# Minibinder design against a putative restriction endonuclease domain-containing protein

The target is a putative restriction endonuclease domain-containing protein from Micromonosporaceae.

Target sequence: MTSPARPGQGEAWTVDDLQDLPEDGQDYEIFDGSLLVSPHADVFHGAVANRLRRLLDRQAPPGLLVGQDIGVSAKRSSYFVPDLFVAREDALDQGGPALAPADVLLVVEVVSPGNAGRDLVLKRHEYGLAGIPRYWLVEPRKQTLTVLANAGGGYREAAVLSATDTLRTDQPFPLALPVGDIF

Starting binder sequence: EVKFLGPRSFKEGLPYIIGPPQSKDPEILKAYKEYVEKNREFLEKLLKKYEEKGKESLAESLRKMLS

Folding the sequences together gives this model.
């Protein structure tokens, strides 16, 4: 049994199936074997994520990668693409379609009208169970950054910062982030 | 609590799902079944669309959902 099974033959969706999906202007993720289909984020959402990536990247120590557009997979039937992540750089040495949660120090989700309910609940739940230490929620309309810390497989709110605050933290690495610069 | 939202939420950018979950967790299965029943008409339209486009893997997942 060396080939991944196809979903249409009684098997769940897996990360190996993603390459066969249509290029139709939609984003694909996998929750517990079910394929999640979302519209692409708009330009404004992308700009917020990109500004945050640059702010973190210039402070990241050697050996850490601040990245986008790579999924995280705790098991073959799970695949989520955070808007931004911080991971060990050597995690890329394995190749493959996704990062293992053990290599990921931070995931960030940027709220849009489309993901305000469902994605926050599902991804918070899945990232927490996967053991990812930090989860940041960025809400452009509120101009807030919420820092969540993993405690035993679930997240607790550690801070809620507004655009006039500066986040100072040692996780995922020592950094100072003027929250307003994200927006 | 796990909750699957349907395509009516899609105009607000919320995702929809294709294919049954692997889990045997009653809470997940209940949420999945509610999702399928609430969105059956949409999923049937989506199935016909994928059949017409020859996207057989997606079509099979939808047939399994709707069976």
């Amino acid at each position: 049994m060396t080939s991944p099974a196809r979903p249409g033959q009684g098997e769940a969706w897996t990360v190996d199936d993603l390459q066969d999906l249509p290029e139709d202007g939609q984003d694909y993720e996998i929750f517990d074997g079910s394929l999640l289909v979302s519209p692409h984020a708009d330009v404004f959402h992308g700009a917020v994520a990109n500004r945050l990536r640059r702010l973190l990247d210039r402070q990241a120590p050697p050996g850490l990668l601040v990245g986008q557009d790579i999924g995280v997979s705790a098991k073959r039937s799970s695949y989520f693409v955070p808007d931004l992540f911080v991971a060990r750089e050597d995690a890329l040495d394995q190749g493959g379609p996704a990062l293992a949660p053990a290599d990921v120090l931070l995931v960030v989700e940027v709220v849009s009208p489309g993901n305000a309910g469902r994605d926050l609940v599902l991804k918070r739940h899945e990232y927490g169970l996967a053991g990812i230490p930090r989860y940041w929620l960025v809400e452009p309309r509120k101009q807030t950054l919420t820092v969540l810390a993993n405690a035993g497989g679930g997240y607790r709110e550690a801070a809620v910062l507004s655009a006039t605050d500066t986040l100072r933290t040692d996780q995922p690495f020592p950094l100072a982030l003027p929250v307003g610069d994200i927006f | 609590e796990v909750k699957f939202l349907g395509p009516r939420s899609f105009k607000e950018g919320l995702p929809y799902i294709i294919g049954p979950p692997q889990s045997k967790d009653p809470e997940i299965l209940k949420a999945y079944k509610e999702y399928v029943e609430k969105n059956r008409e949409f999923l049937e339209k989506l199935l016909k669309k994928y059949e017409e486009k020859g996207k057989e893997s997606l079509a099979e997942s939808l047939r399994k959902m709707l069976s």

All structures and outcomes here are computed predictions, with none measured by experiment.

## Trial 1: K55E

K55E strengthens predicted binding and is adopted into the parent sequence. In the loop before the binder's second helix, lysine only grazes target P22, whereas glutamate packs against it. The closer fit may help, though contact with an uncharged proline does not explain a preference for negative charge.

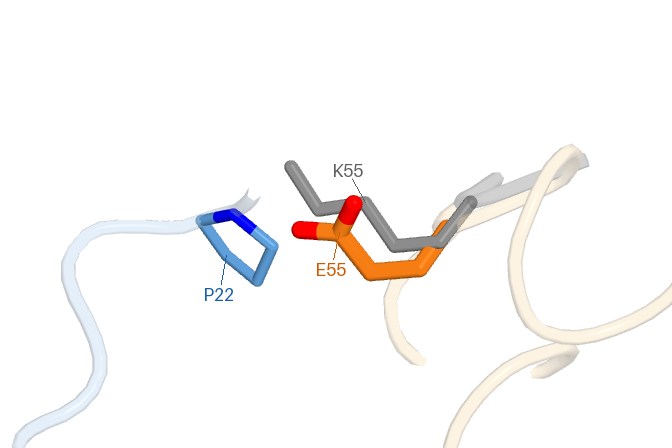
K55E beside target P22, with the old side chain in gray, the new one in orange and target residues in blue. Here and below, any dashes link polar atoms that lie close in one sampled model; the description keeps to bonds found in a majority of the models.

## Trial 2: V2A/P20S

With V2A/P20S, predicted binding is much weaker, and the parent sequence stays. Binder loop residues V2 and P20 sit against target F31 and lightly beside target D32–S34, respectively. The variant has no reliable placement. Alanine offers less hydrophobic surface and serine loosens the backbone, so either could be responsible.

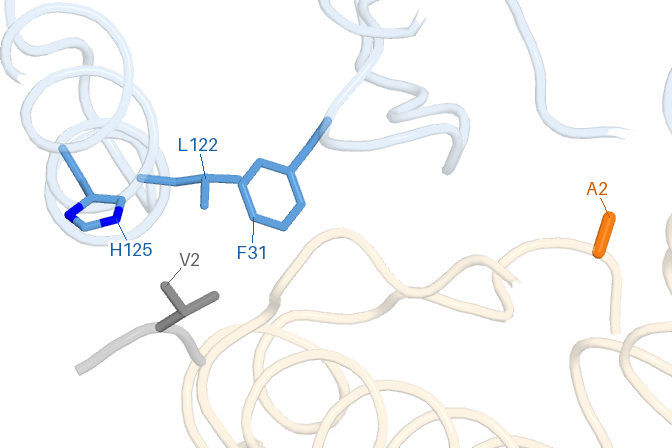
V2A overlaid on the parent pose, with target F31, L122 and H125.

## Trial 3: Y16M

Y16M greatly weakens predicted binding and is dropped. On the binder's strand, Y16 pairs its backbone with target V37, packs against that residue and hydrogen-bonds to target Q26. With methionine, the binding mode becomes uncertain. The backbone could still pair, which suggests that the ring or its hydroxyl matters.

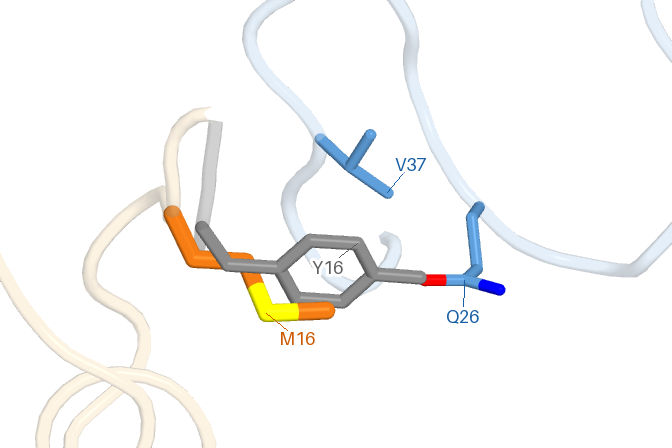
Y16M with target Q26 and V37.

## Trial 4: L5N/I28V

Predicted binding is about the same with L5N/I28V, so the parent sequence is retained. Asparagine in the binder's opening loop rests against target R118, as leucine does, suggesting that this contact tolerates a polar group. Binder position 28, in the first helix, has no consistent target contact in either design.

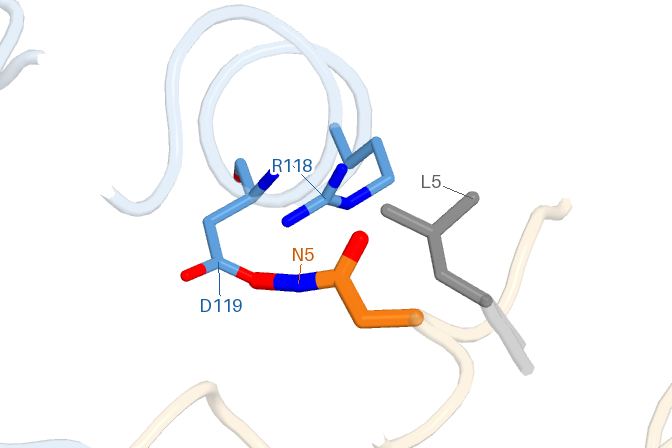
L5N with target R118 and D119.

## Trial 5: P21E/E55F

P21E/E55F gives far weaker predicted binding and is rejected. Binder P21 brushes target D32 and S34, while binder E55 packs on target P22. The variant cannot be positioned with confidence. Losing a rigid proline, placing an acid near target D32 or adding bulk at binder position 55 could each contribute.

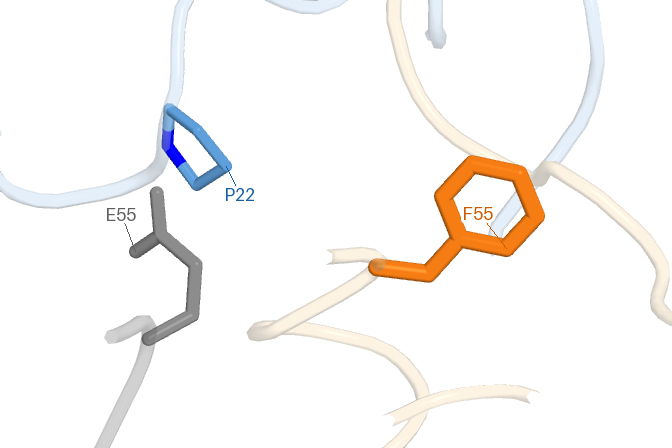
E55F overlaid on the parent pose, with target P22.

## Trial 6: I18S

I18S makes predicted binding much weaker, leaving the parent sequence unchanged. Binder I18 pairs its backbone with target L35 and packs against target L35 and V37. No dependable complex emerges with serine. Small, polar and less inclined to form a strand, it probably cannot replace isoleucine on this hydrophobic surface.

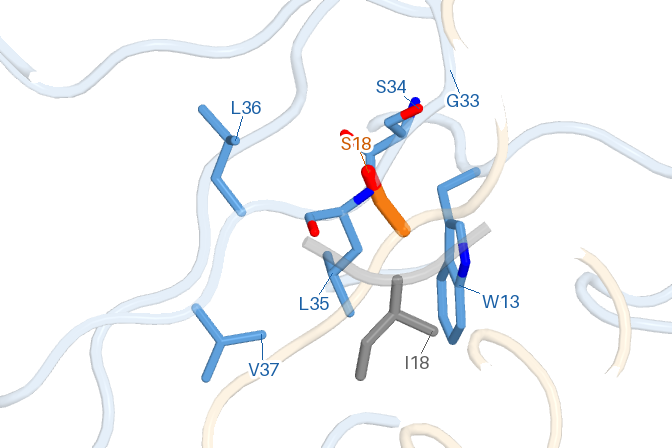
I18S overlaid on the parent pose, with target W13 and G33–V37.

## Trial 7: E56T/S57L

Predicted binding is stronger with E56T/S57L, which becomes the parent sequence. Both replacements lie in the binder's second helix. Position 57 trades a hydrogen bond to target R6 for packing against target R6, W13 and D20, while binder E60 loses contact with target Q9. Position 56 has no regular target contact before or after. Leucine's broader packing is a plausible cause, but the pair is not tested separately.

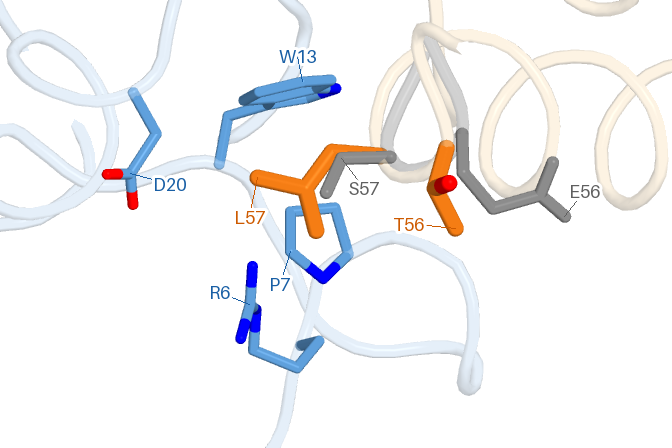
S57L and E56T with target R6, P7, W13 and D20.

## Trial 8: L58F

L58F weakens predicted binding and is not kept. From the binder's second helix, leucine packs against target W13, L21 and P22. Phenylalanine keeps these partners and also reaches target Y28 and L35. However, binder V2, Q22 and S61 lose their packing on target L122, D32 and W13, respectively. The larger ring may shift the binder at the expense of its fit elsewhere.

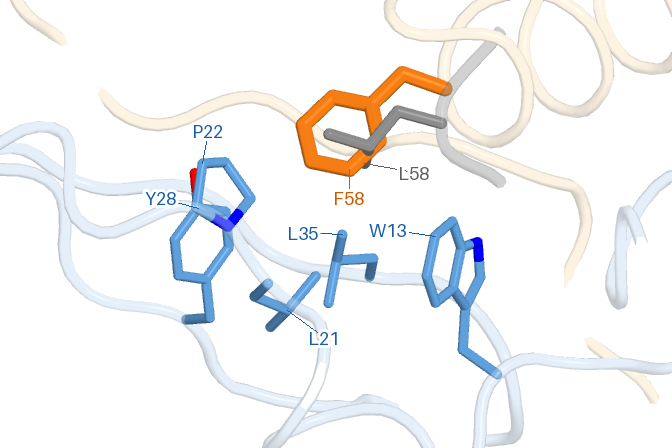
L58F with target W13, L21, P22, Y28 and L35.

## Trial 9: Y50R/E60L

Y50R/E60L leaves predicted binding essentially unchanged, and the parent sequence stands. In the binder's first helix, Y50 skims target Q26, whereas arginine forms a salt bridge with target D24. Binder position 60 packs on target G8 with either side chain, and binder V2 loses its packing on target L122. The salt bridge may add little or be offset by the other changes.

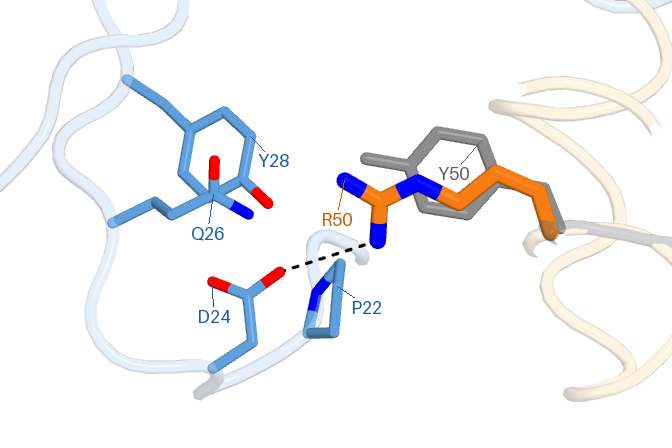
Y50R with target P22, D24, Q26 and Y28.

## Trial 10: K11E/L14S

K11E/L14S yields stronger predicted binding, and both replacements carry forward. They sit in the loop before the binder's strand, where position 11 has no lasting target contact in either form. Leucine at 14 lightly touches target V37, S38 and P39, and serine only V37 and P39. Farther away, binder S61 gains packing on target P7. These small differences do not clearly explain the gain.

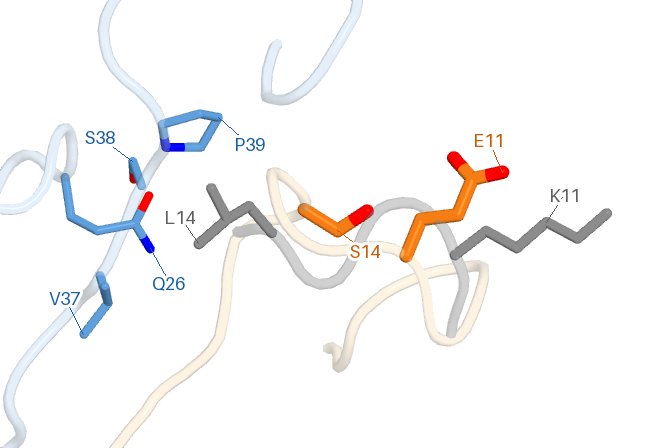
L14S and K11E with target Q26, V37, S38 and P39.

## Trial 11: V2I

Predicted binding is stronger with V2I, which joins the parent sequence. Near the binder's N-terminus, valine now makes only glancing contact with target F31 and L122. Isoleucine packs against L122 and H125 on a target helix. Its extra carbon probably improves its reach while preserving valine's branching next to the backbone.

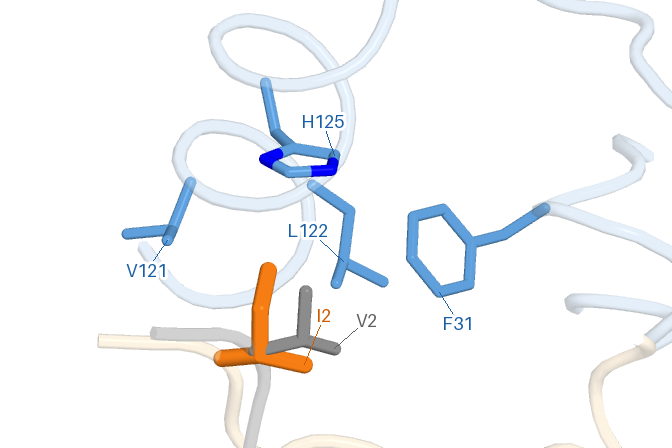
V2I with target F31, V121, L122 and H125.

## Trial 12: G19M/K64H

G19M/K64H sharply weakens predicted binding and is discarded. Just past the binder's strand, G19 makes a backbone hydrogen bond to target S34, whereas methionine merely brushes target W13, G33 and S34. Binder position 64 packs on target G10 either way.

Binder P15 gains contact with target G114, but other interactions of the current parent disappear: binder I18's backbone bond to target W13, and binder S14's hydrogen bond to target Q26 and packing on S38. This turn may need glycine's small size or flexibility, although K64H could contribute.

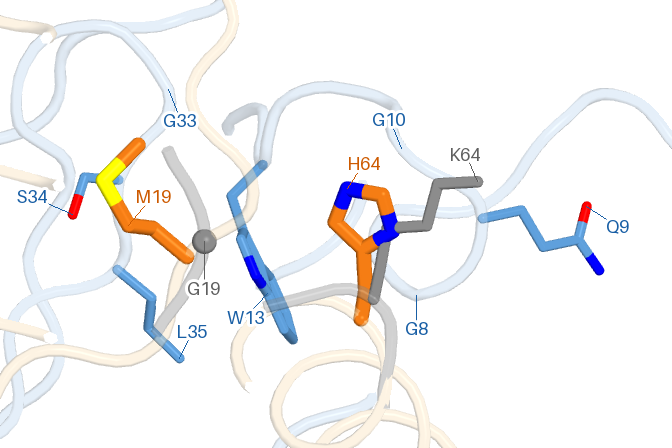
G19M and K64H with target G8–G10, W13 and G33–L35.

## Trial 13: I18P/L58N

With I18P/L58N, predicted binding is far weaker, so neither replacement is kept. Binder I18 packs on target W13 and makes backbone bonds to it and to target L35. Binder L58 covers target W13, L21 and P22. The variant's placement is unresolved. Proline lacks the backbone NH used in strand pairing, and asparagine is a polar partner for a hydrophobic patch, so both are plausible causes.

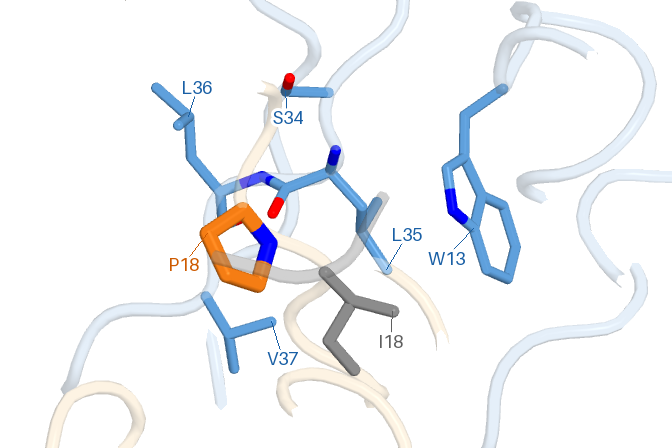
I18P overlaid on the parent pose, with target W13 and S34–V37.

## Trial 14: Q22F

Q22F results in weaker predicted binding, and the parent sequence stays. In the loop after the binder's strand, glutamine packs on target A12 and D32 and hydrogen-bonds to target S77. Phenylalanine keeps the A12 contact and a backbone bond to D32, but loses the S77 bond and D32 packing. Binder P21 also loses contact with target D32, and binder S14 its bond to target Q26. A nonpolar ring probably suits this polar site less well.

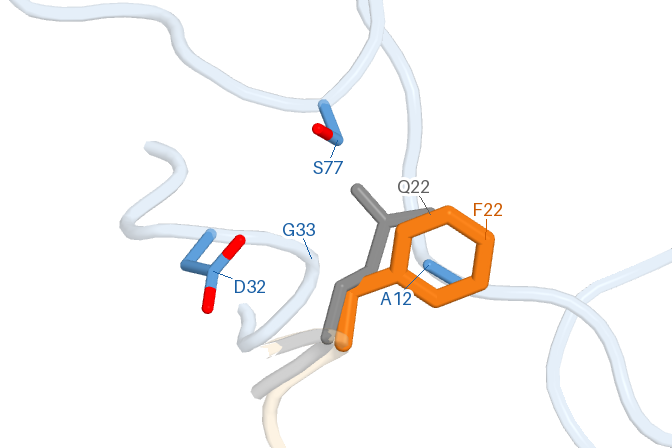
Q22F with target A12, D32, G33 and S77.

## Trial 15: I2L

Predicted binding weakens with I2L, so isoleucine is retained. Leucine still packs on target L122 but no longer on H125. Binder F4 also loses target L122, and binder S14 loses target Q26 and S38. Since leucine and isoleucine are isomers, the difference points to side-chain shape.

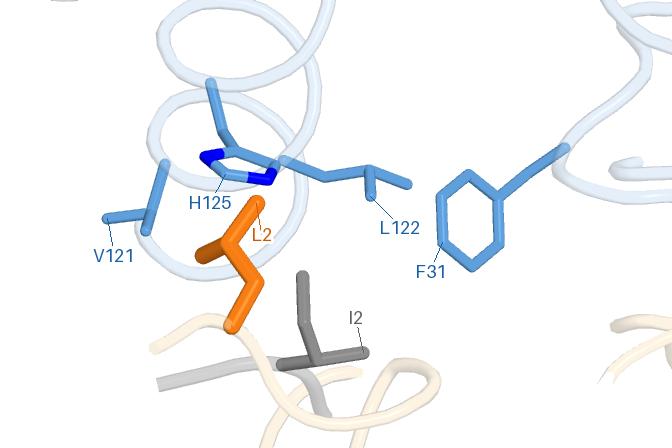
I2L with target F31, V121, L122 and H125.

## Trial 16: I2K/S14V

I2K/S14V has weaker predicted binding and is set aside. Lysine gives up binder I2's packing on target L122 and H125, finding no stable partner. Valine lacks a hydroxyl and replaces binder S14's Q26 bond and S38 packing with faint contact to target V37 and P39. Binder F4 and I28 also lose their packing on target L122 and F31, respectively. Either replacement could account for the decline.

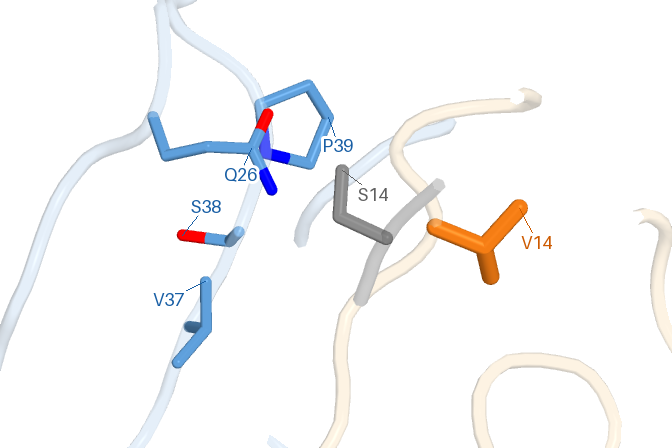
S14V with target Q26, V37, S38 and P39.

## Trial 17: L57D

L57D makes predicted binding weaker and is not adopted. Binder L57 packs against target R6, whereas aspartate forms a salt bridge with it. Binder Y32 gains packing on target F31 and S34 and a hydrogen bond to S34, but binder I2 loses target L122 and binder S14 loses target Q26 and S38. The charge pair apparently does not make up for the lost contacts, and aspartate is also less favorable in a helix.

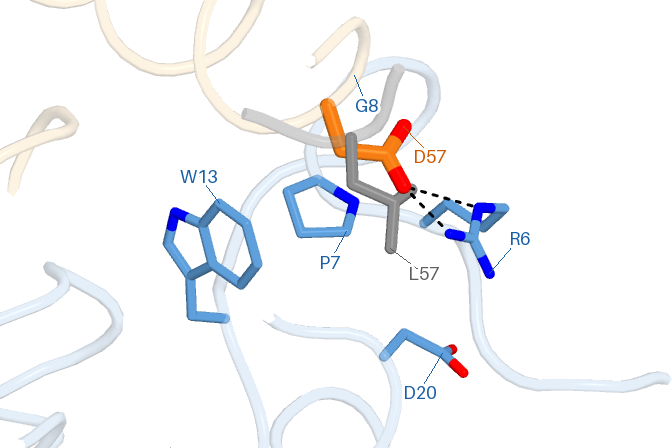
L57D with target R6, P7, G8, W13 and D20.

## Final design

The best design comes from trial 11 and carries V2I/K11E/L14S/K55E/E56T/S57L. Its predicted binding is much stronger than that of the starting binder, and its interface is modelled with confidence.

Final binder sequence: EIKFLGPRSFEEGSPYIIGPPQSKDPEILKAYKEYVEKNREFLEKLLKKYEEKGETLLAESLRKMLS

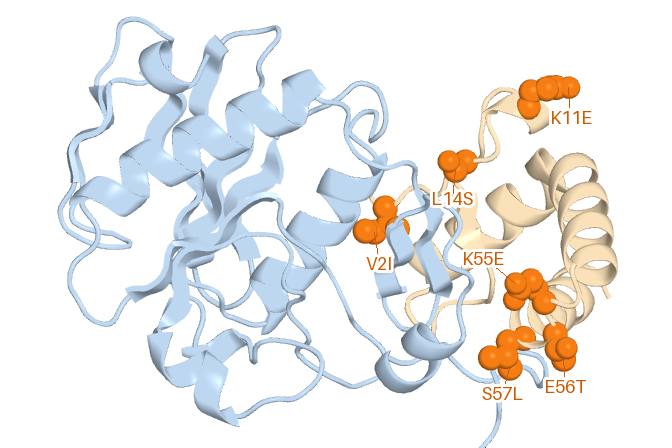
The whole final complex, with the target in pale blue, the binder in pale orange and side chains that differ from the start as orange spheres.

## What the target wants from a binder

The predictions favor a binder strand paired with target L35–V37, with tyrosine at binder position 16 and a hydrophobic strand-former, isoleucine, at 18. The following loop makes backbone bonds to target S34 and D32. Polar Q22 is preferred there, and G19, P20 and P21 are worth retaining, though each is replaced only alongside another residue. Serine at binder position 14 can bond to target Q26, but its contribution is not isolated.

On either side, the predictions favor well-fitted aliphatic side chains: binder I2 against target L122 and H125, L57 against target R6, and L58 against target W13, L21 and P22. Binder E55 is preferred to lysine beside target P22.

The predictions disfavor methionine at binder position 16, serine at 18, phenylalanine at 22 or 58, leucine or probably lysine at 2, and aspartate at 57. Proline within the strand is also a likely liability. Neither variant that adds a salt bridge improves predicted binding, so an added charge pair appears less useful here than preserving strand pairing and close packing.